# Fitting a nanobody to the helices of a bacterial nucleotidyltransferase

How can a binder cover a greasy patch without stranding the charges around it? The site on this target, a bacterial nucleotidyltransferase, mixes hydrophobic, acidic and basic side chains across helices and a connecting loop. Burying hydrocarbon is generally favorable, but a charge taken out of water needs a new partner.

Target sequence: MSQLNTDYYARCIATLDKAFTTLKHLTSDDDLYDIYRAACVKEFEIILEQTGKLLKKCLKPYFASSKQVDQLNFKDVFRYAAKHGLLELAEAERWLQYRDNRNDTAHDYGAGFADDTLVLLPQFIQDAYRVNEVIKNQP

Starting nanobody: EVQLVESGGGLVQPGRSLTLSCAASGFTVSLVAMGWYRQAPGKQRELVAAILGGYTRYADSVKGRFTISRDNAKNSIYLQMNSLRPEDTALYYCAAAGLDDGKRYWGQGTQVTVSS

Folding the sequences together gives this model.
Amino acid sequence: MSQLNTDYYARCIATLDKAFTTLKHLTSDDDLYDIYRAACVKEFEIILEQTGKLLKKCLKPYFASSKQVDQLNFKDVFRYAAKHGLLELAEAERWLQYRDNRNDTAHDYGAGFADDTLVLLPQFIQDAYRVNEVIKNQP
Amino acid sequence: EVQLVESGGGLVQPGRSLTLSCAASGFTVSLVAMGWYRQAPGKQRELVAAILGGYTRYADSVKGRFTISRDNAKNSIYLQMNSLRPEDTALYYCAAAGLDDGKRYWGQGTQVTVSS
């Protein structure tokens, strides 16, 4: 099996980071604001999904079988990551909150829910970079 | 030295198609938001379509008929306009936003006229 590849994950984080930085320099009445906001929301969703998948793979050594790991739901992935020291507890709690926001955003792409996601992005981007480093440093 | 040059406009009959092109220089089109705008006589300029990376947006009046695309090798964007209607008659502009200088850039425009 290939070594765990994080290139796509890292590119998604960089894309979000750049899109969000650009968005901060636009006013909300700019007619291109909405496409940057949509990119930020979509990258947030992609990164969140990929984080769960990659951390689940990092958890395999702590379980008796791959089947047990494969059955973990998203929130359990982060709880076990904290339990085994891959993430700090506060970090894991933030990822659970990001998951809850993603569910709201996925059901409504209106401006209000997208704006709620944007509030999370400064910390989310830092947390995503941190997880990328954790994953890269796994044996 | 940022430049946007539109081409491909013309006179066409209703129901026909046109492809507009916008060649960019001075920046890389894949890294910023690019868009097509139009301005009909006596009306305000309106966004028709936008592209940023793999994400696209369209005005409701053109959904299903117009397609924005990007060719990174030619540093260009395109607007494929199908099923043209007289109300699509306008001066069409290419625009870029999100460059590091914070400025919005515009082309000179290419005229599309849809008439019998």

All structures and effects on binding here come from prediction, so they are plausible estimates rather than measurements. Numbering is sequential along each chain and follows no antibody scheme. Target residues are always marked as such; the rest belong to the binder, whose binding loops are CDR1, CDR2 and CDR3. Each mutant is built on, and compared with, the working design, the best so far.

## The three binding loops

Ala97 in CDR3 rests on target Leu32 and makes a backbone hydrogen bond to target Tyr36. What does Ala97Gln do?

Result: It is predicted to be very helpful and enters the working design. Glutamine keeps both contacts and reaches target Leu26, while framework Leu47 gains contact with target Asp31. The longer side chain probably fills space that alanine leaves empty.

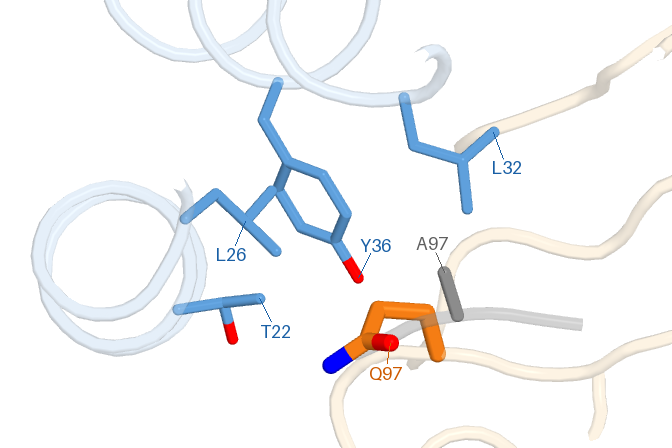
Ala97Gln, with the old side chain gray, the new one orange, and target Thr22, Leu26, Leu32 and Tyr36 blue. These views use one predicted model apiece and draw its polar contacts as dashes; only those that persist from model to model count as bonds in the text.

Leu52 lies against target Ile35, Tyr36 and Ala39, Tyr55 against target Ile35, Ala39 and Lys42, and Gly98 grazes target Lys18, Thr22 and Tyr36. How do Leu52Gln, Tyr55Phe and Gly98Ser fare together?

Result: The calculation strongly disfavors them and cannot place the binder reliably. A polar glutamine on hydrophobic surface is one possible cause, but no replacement is isolated.

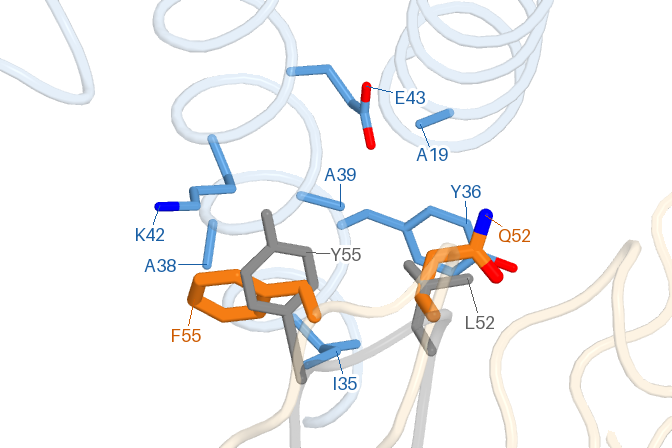
Tyr55Phe and Leu52Gln near target Ile35, Tyr36, Ala39 and Lys42.

Leu31 in CDR1 brushes target Lys18, and Leu99 in CDR3 has no lasting contact. What follows from Leu31Asp with Leu99Ser?

Result: This mutant is expected to be a stronger binder, and both replacements stay. The binder's Asp31 forms a salt bridge with target Lys18. Ser99 touches that lysine and makes a backbone hydrogen bond to target His25, while Gln97 trades its hydrogen bond to target Tyr36 for packing. Polar residues may suit this charged edge better than leucines.

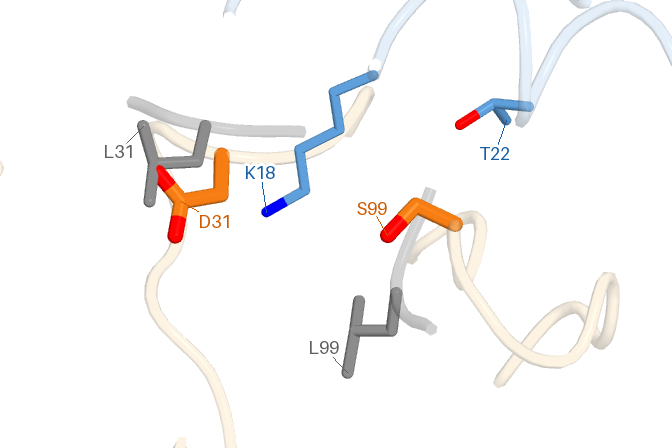
Leu99Ser and Leu31Asp with target Lys18 and Thr22.

Ile51 in CDR2 only skims target Ile35. How does Ile51Pro compare?

Result: It is predicted to be very harmful. Ser99 gains target Thr22, but Tyr55 loses target Ala39 and Gln97 loses target Tyr36. Proline makes no steady contact itself and, lacking a backbone NH, may distort the strand supporting CDR2.

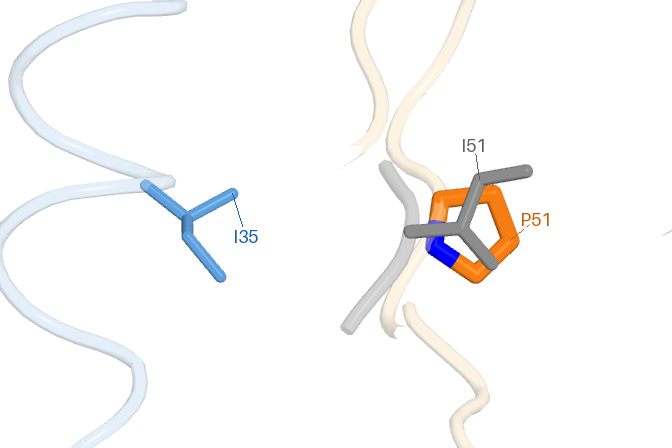
Ile51Pro beside target Ile35.

Leu52 now covers target Ile35 and Tyr36, Ser99 meets target Lys18 and His25, and Asp100 grazes that histidine. What about Leu52Val, Ser99Phe and Asp100Ser?

Result: A much weaker binder is expected, with no dependable arrangement of the complex. Both mutants that replace Leu52 end this way, hinting that its length and hydrophobicity matter, though each carries other changes.

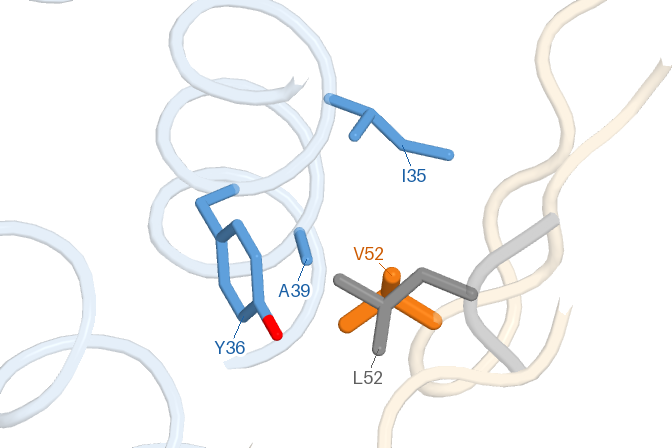
Leu52Val with target Ile35, Tyr36 and Ala39.

Ala33 in CDR1 touches target Tyr36 and hydrogen-bonds to it through the backbone, while Asp100 lies at the edge of target His25. What happens with Ala33Val and Asp100Tyr?

Result: The pair is disfavored by the calculation. Val33 adds target Leu32 and Ile35, and Tyr100 meets target Thr21 and makes a backbone hydrogen bond to target His25. These added contacts do not explain the decline.

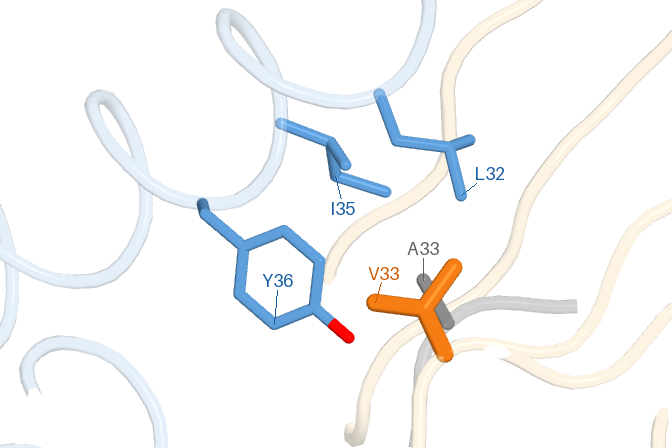
Ala33Val with target Leu32, Ile35 and Tyr36.

## CDR3 and the target's loop

Gln97 sits against target Leu32 and Tyr36. What is the effect of an aromatic ring here, Gln97Phe?

Result: The calculation strongly disfavors it. Phenylalanine retains only target Leu32, and Ser99's backbone hydrogen bond moves from target His25 to target Thr22. A rigid ring may fit poorly where a flexible chain can adapt.

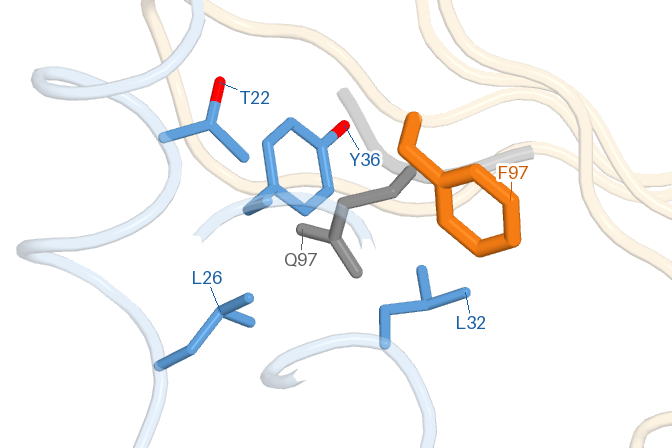
Gln97Phe among target Thr22, Leu26, Leu32 and Tyr36.

Arg104 forms salt bridges with target Asp30 and Asp31 and leans on target Leu32. How does Arg104Ser fare?

Result: This mutant is expected to bind much more weakly. Serine has no steady partner, and the framework contacts rearrange: Leu47 leaves target Asp31 and Leu32, and Tyr37 shifts its hydrogen bond to that aspartate's backbone. The acidic loop probably needs arginine's charge and reach.

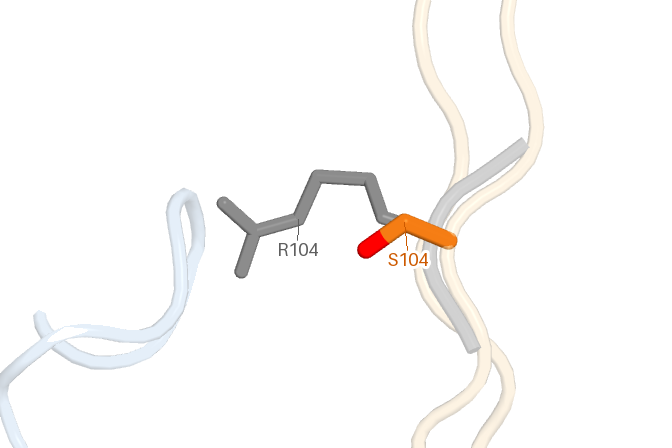
Arg104Ser, with the old binder laid onto the new pose and no target residue near enough to draw.

## CDR2 and the helical face

Gly54 in CDR2 makes no steady contact, and Gly102 in CDR3 just reaches target His25. What do Gly54Arg and Gly102Ile bring?

Result: They are predicted to be helpful and join the working design. Arg54 hydrogen-bonds to target Tyr8 and forms a salt bridge with target Glu43. Ile102 settles against target His25, although Ser99 loses its hydrogen bond there. Either could contribute by extending the interface.

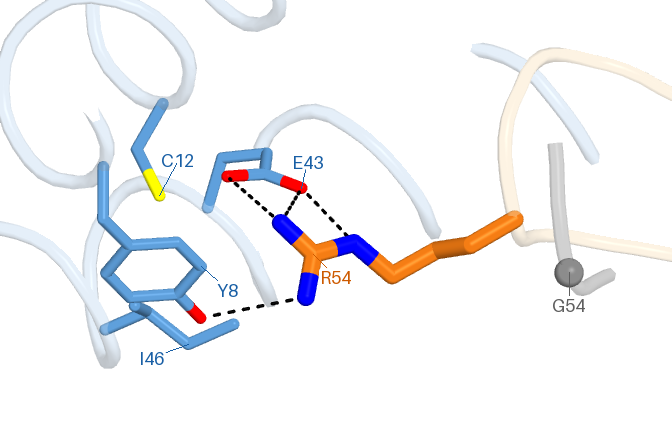
Gly54Arg with target Tyr8, Cys12, Glu43 and Ile46.

Ala33 still contacts target Tyr36, Gly53 has no regular partner, and Arg57 rests on target Ile35. How does the combination of Ala33Leu, Gly53Ala and Arg57Lys do?

Result: The calculation favors it, and all three are carried forward. Leu33 gives up the backbone hydrogen bond but spans target Leu32, Ile35 and Tyr36, and Ala53 brushes target Thr15. Lys57 keeps target Ile35, pairs with target Asp34 and hydrogen-bonds to the backbone of target Asp31. The gain may come from hydrophobic burial, charge pairing or both.

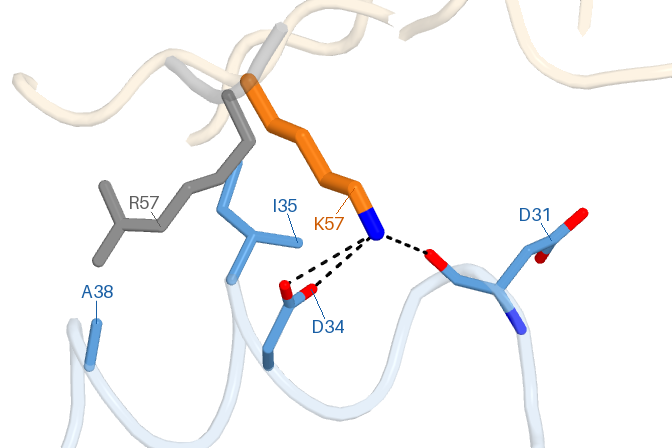
Arg57Lys with target Asp31, Asp34, Ile35 and Ala38.

Arg54 engages target Tyr8 and Glu43. Tyr55 hydrogen-bonds to that glutamate and lies along target Ile35, Ala39 and Lys42, while Gly98 skims target Thr22. What comes of Arg54Lys, Tyr55His and Gly98Met?

Result: Weaker binding is expected. The bonds to target Glu43 survive, but Lys54 misses target Tyr8, His55 misses target Ile35, and Met98 adds no firm contact. Satisfying the glutamate is apparently only part of this loop's job.

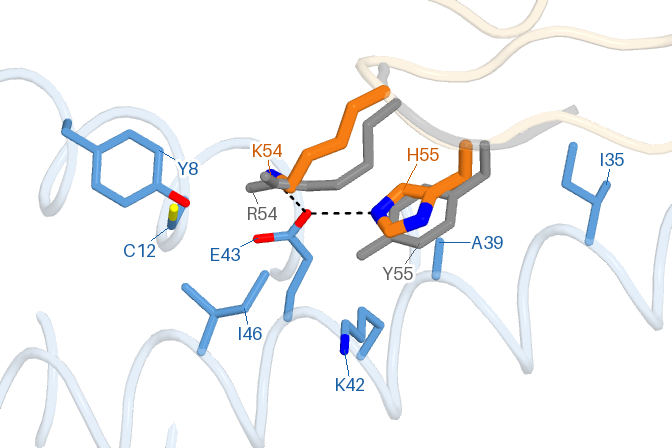
Tyr55His and Arg54Lys with target Tyr8, Ile35, Ala39, Lys42 and Glu43.

## Around target Leu32

Ile51 lightly contacts target Ile35, and Arg104 holds target Asp30, Asp31 and Leu32. What do Ile51Phe and Arg104Val do?

Result: Together they are predicted to be very harmful. Phe51 remains peripheral, Val104 makes no lasting contact, Tyr37 loses target Asp31, and Gln97 loses target Leu32 while gaining a hydrogen bond to target Tyr36. As with serine, the missing salt bridges are a likely cause.

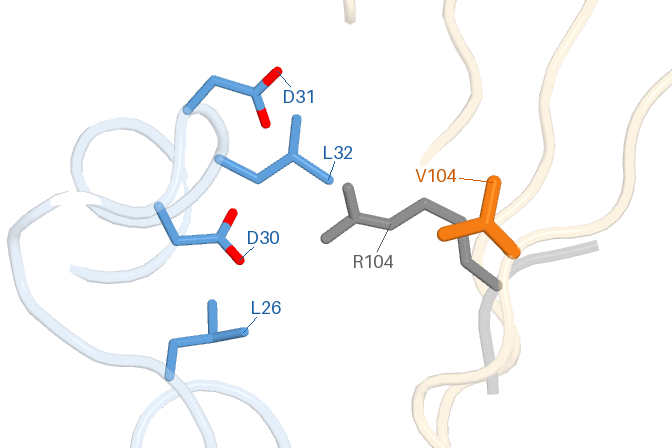
Arg104Val with target Leu26, Asp30, Asp31 and Leu32.

Ala50 in CDR2 grazes target Leu32 and Ile35, and Gln97 now touches target Thr22, Leu32 and Tyr36. How do Ala50Trp and Gln97Met compare?

Result: They are strongly disfavored by the calculation. Trp50 presses on target Leu32, Leu47 loses that contact, and Met97 only brushes its neighbors. Tryptophan may wedge the surfaces apart, or glutamine's polar tip may be missed.

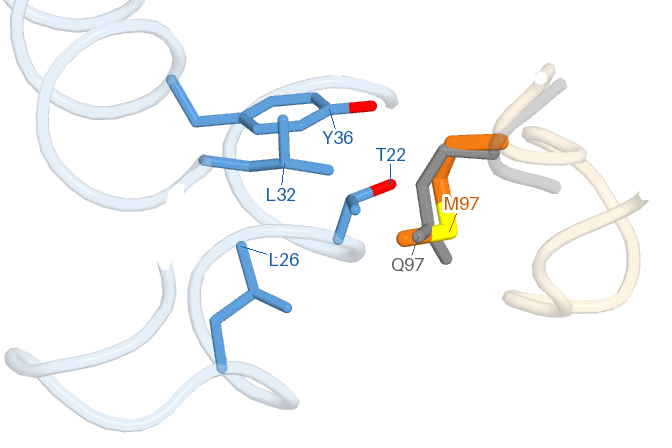
Gln97Met among target Thr22, Leu26, Leu32 and Tyr36.

Ser99 now sits loosely by target Lys18, Thr21 and Thr22, while Arg104 pairs with target Asp30 and Asp31. What happens with Ser99Asp and Arg104Gly?

Result: The mutant is expected to be a weaker binder. Asp99 gains a salt bridge with target Lys18, but Gly104 has no steady contact and Tyr37 again loses target Asp31. The new charge pair may partly offset the loss of arginine.

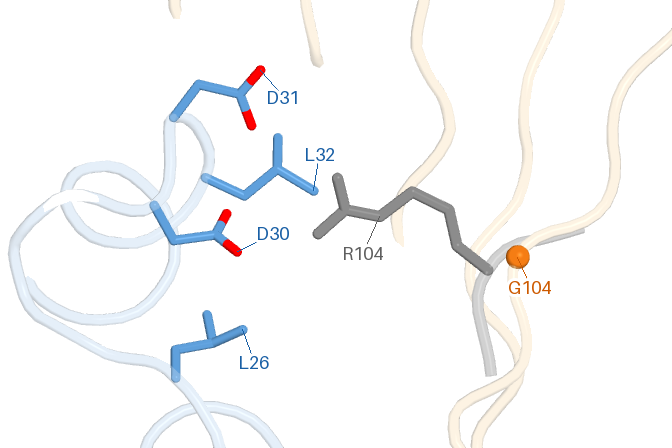
Arg104Gly with target Leu26, Asp30, Asp31 and Leu32.

Leu33 covers target Leu32, Ile35 and Tyr36, and Arg54 links target Tyr8 and Glu43. What about Leu33Trp with Arg54Lys?

Result: This is predicted to be very harmful, and no trustworthy complex emerges. Lys54 still allows docking in an earlier mutant, so tryptophan's bulk is the likelier cause.

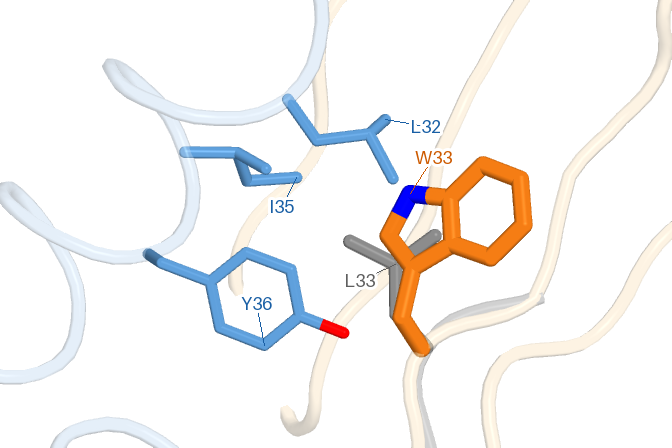
Leu33Trp with target Leu32, Ile35 and Tyr36.

The binder's Asp31 by now only grazes target Lys18, while Leu33 lies on target Leu32, Ile35 and Tyr36. How do Asp31Glu and Leu33Val fare?

Result: The calculation disfavors them. Glu31 forms a salt bridge with target Lys18 and Val33 keeps leucine's partners, so the contacts offer no explanation. Both mutants with Val33 decline, but neither isolates it.

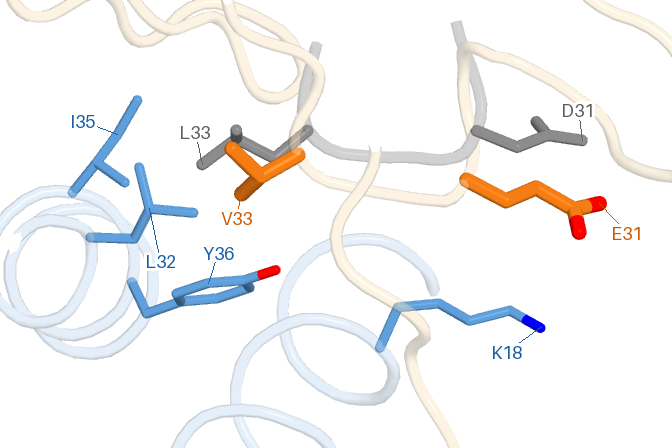
Leu33Val and Asp31Glu with target Lys18, Leu32, Ile35 and Tyr36.

Gln97 lies among target Thr22, Leu32 and Tyr36. What does a positive charge, Gln97Arg, change?

Result: It is predicted to be harmless but no clear gain, so the working design keeps glutamine. Arg97 retains target Thr22 and Tyr36 and forms a salt bridge with target Asp30, while both it and Arg104 lose target Leu32. Gain and loss plausibly cancel.

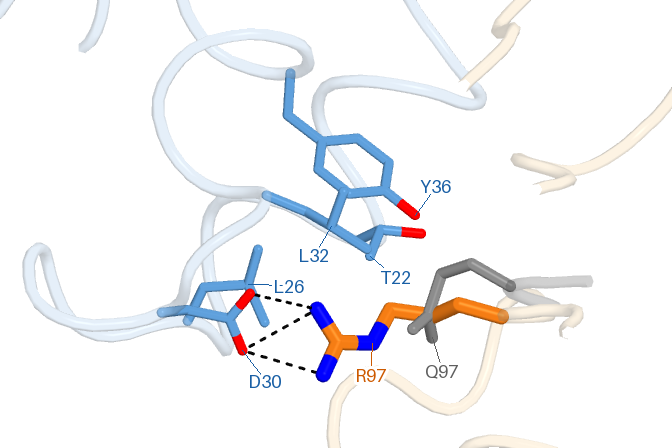
Gln97Arg with target Thr22, Leu26, Asp30, Leu32 and Tyr36.

## What this target wants

The best design overall is expected to bind far more strongly than the start, and its interface is confidently predicted. It carries Leu31Asp, Ala33Leu, Gly53Ala, Gly54Arg, Arg57Lys, Ala97Gln, Leu99Ser and Gly102Ile.

Final sequence: EVQLVESGGGLVQPGRSLTLSCAASGFTVSDVLMGWYRQAPGKQRELVAAILARYTKYADSVKGRFTISRDNAKNSIYLQMNSLRPEDTALYYCAAQGSDDIKRYWGQGTQVTVSS

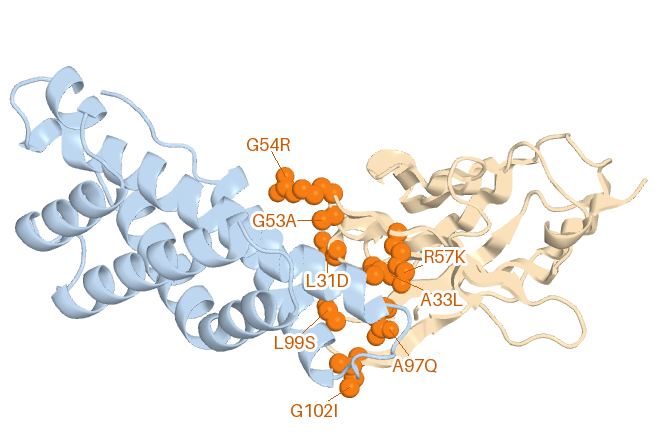
The final complex, with the target pale blue, the binder pale orange and changed side chains as orange spheres.

The predictions favor a hydrophobic center bordered by matched charges. Medium-sized aliphatic side chains, Leu33 and Leu52, cover the patch formed by target Leu32, Ile35 and Tyr36, with support from Leu47 and Tyr55. Long basic side chains meet the acids: Arg104 at target Asp30 and Asp31, Lys57 at target Asp34, and Arg54 at target Glu43. Tyr37 hydrogen-bonds to target Asp31, and Ile102 covers target His25.

The clearest evidence, from single replacements, favors arginine at 104, a long, flexible, polar-tipped side chain at 97, and avoiding phenylalanine at 97 or proline at 51. Combined replacements suggest, less firmly, keeping Leu52 and avoiding tryptophan at 33 or 50 and valine at 33. Extra contacts alone do not ensure a better prediction, especially when they cost established ones.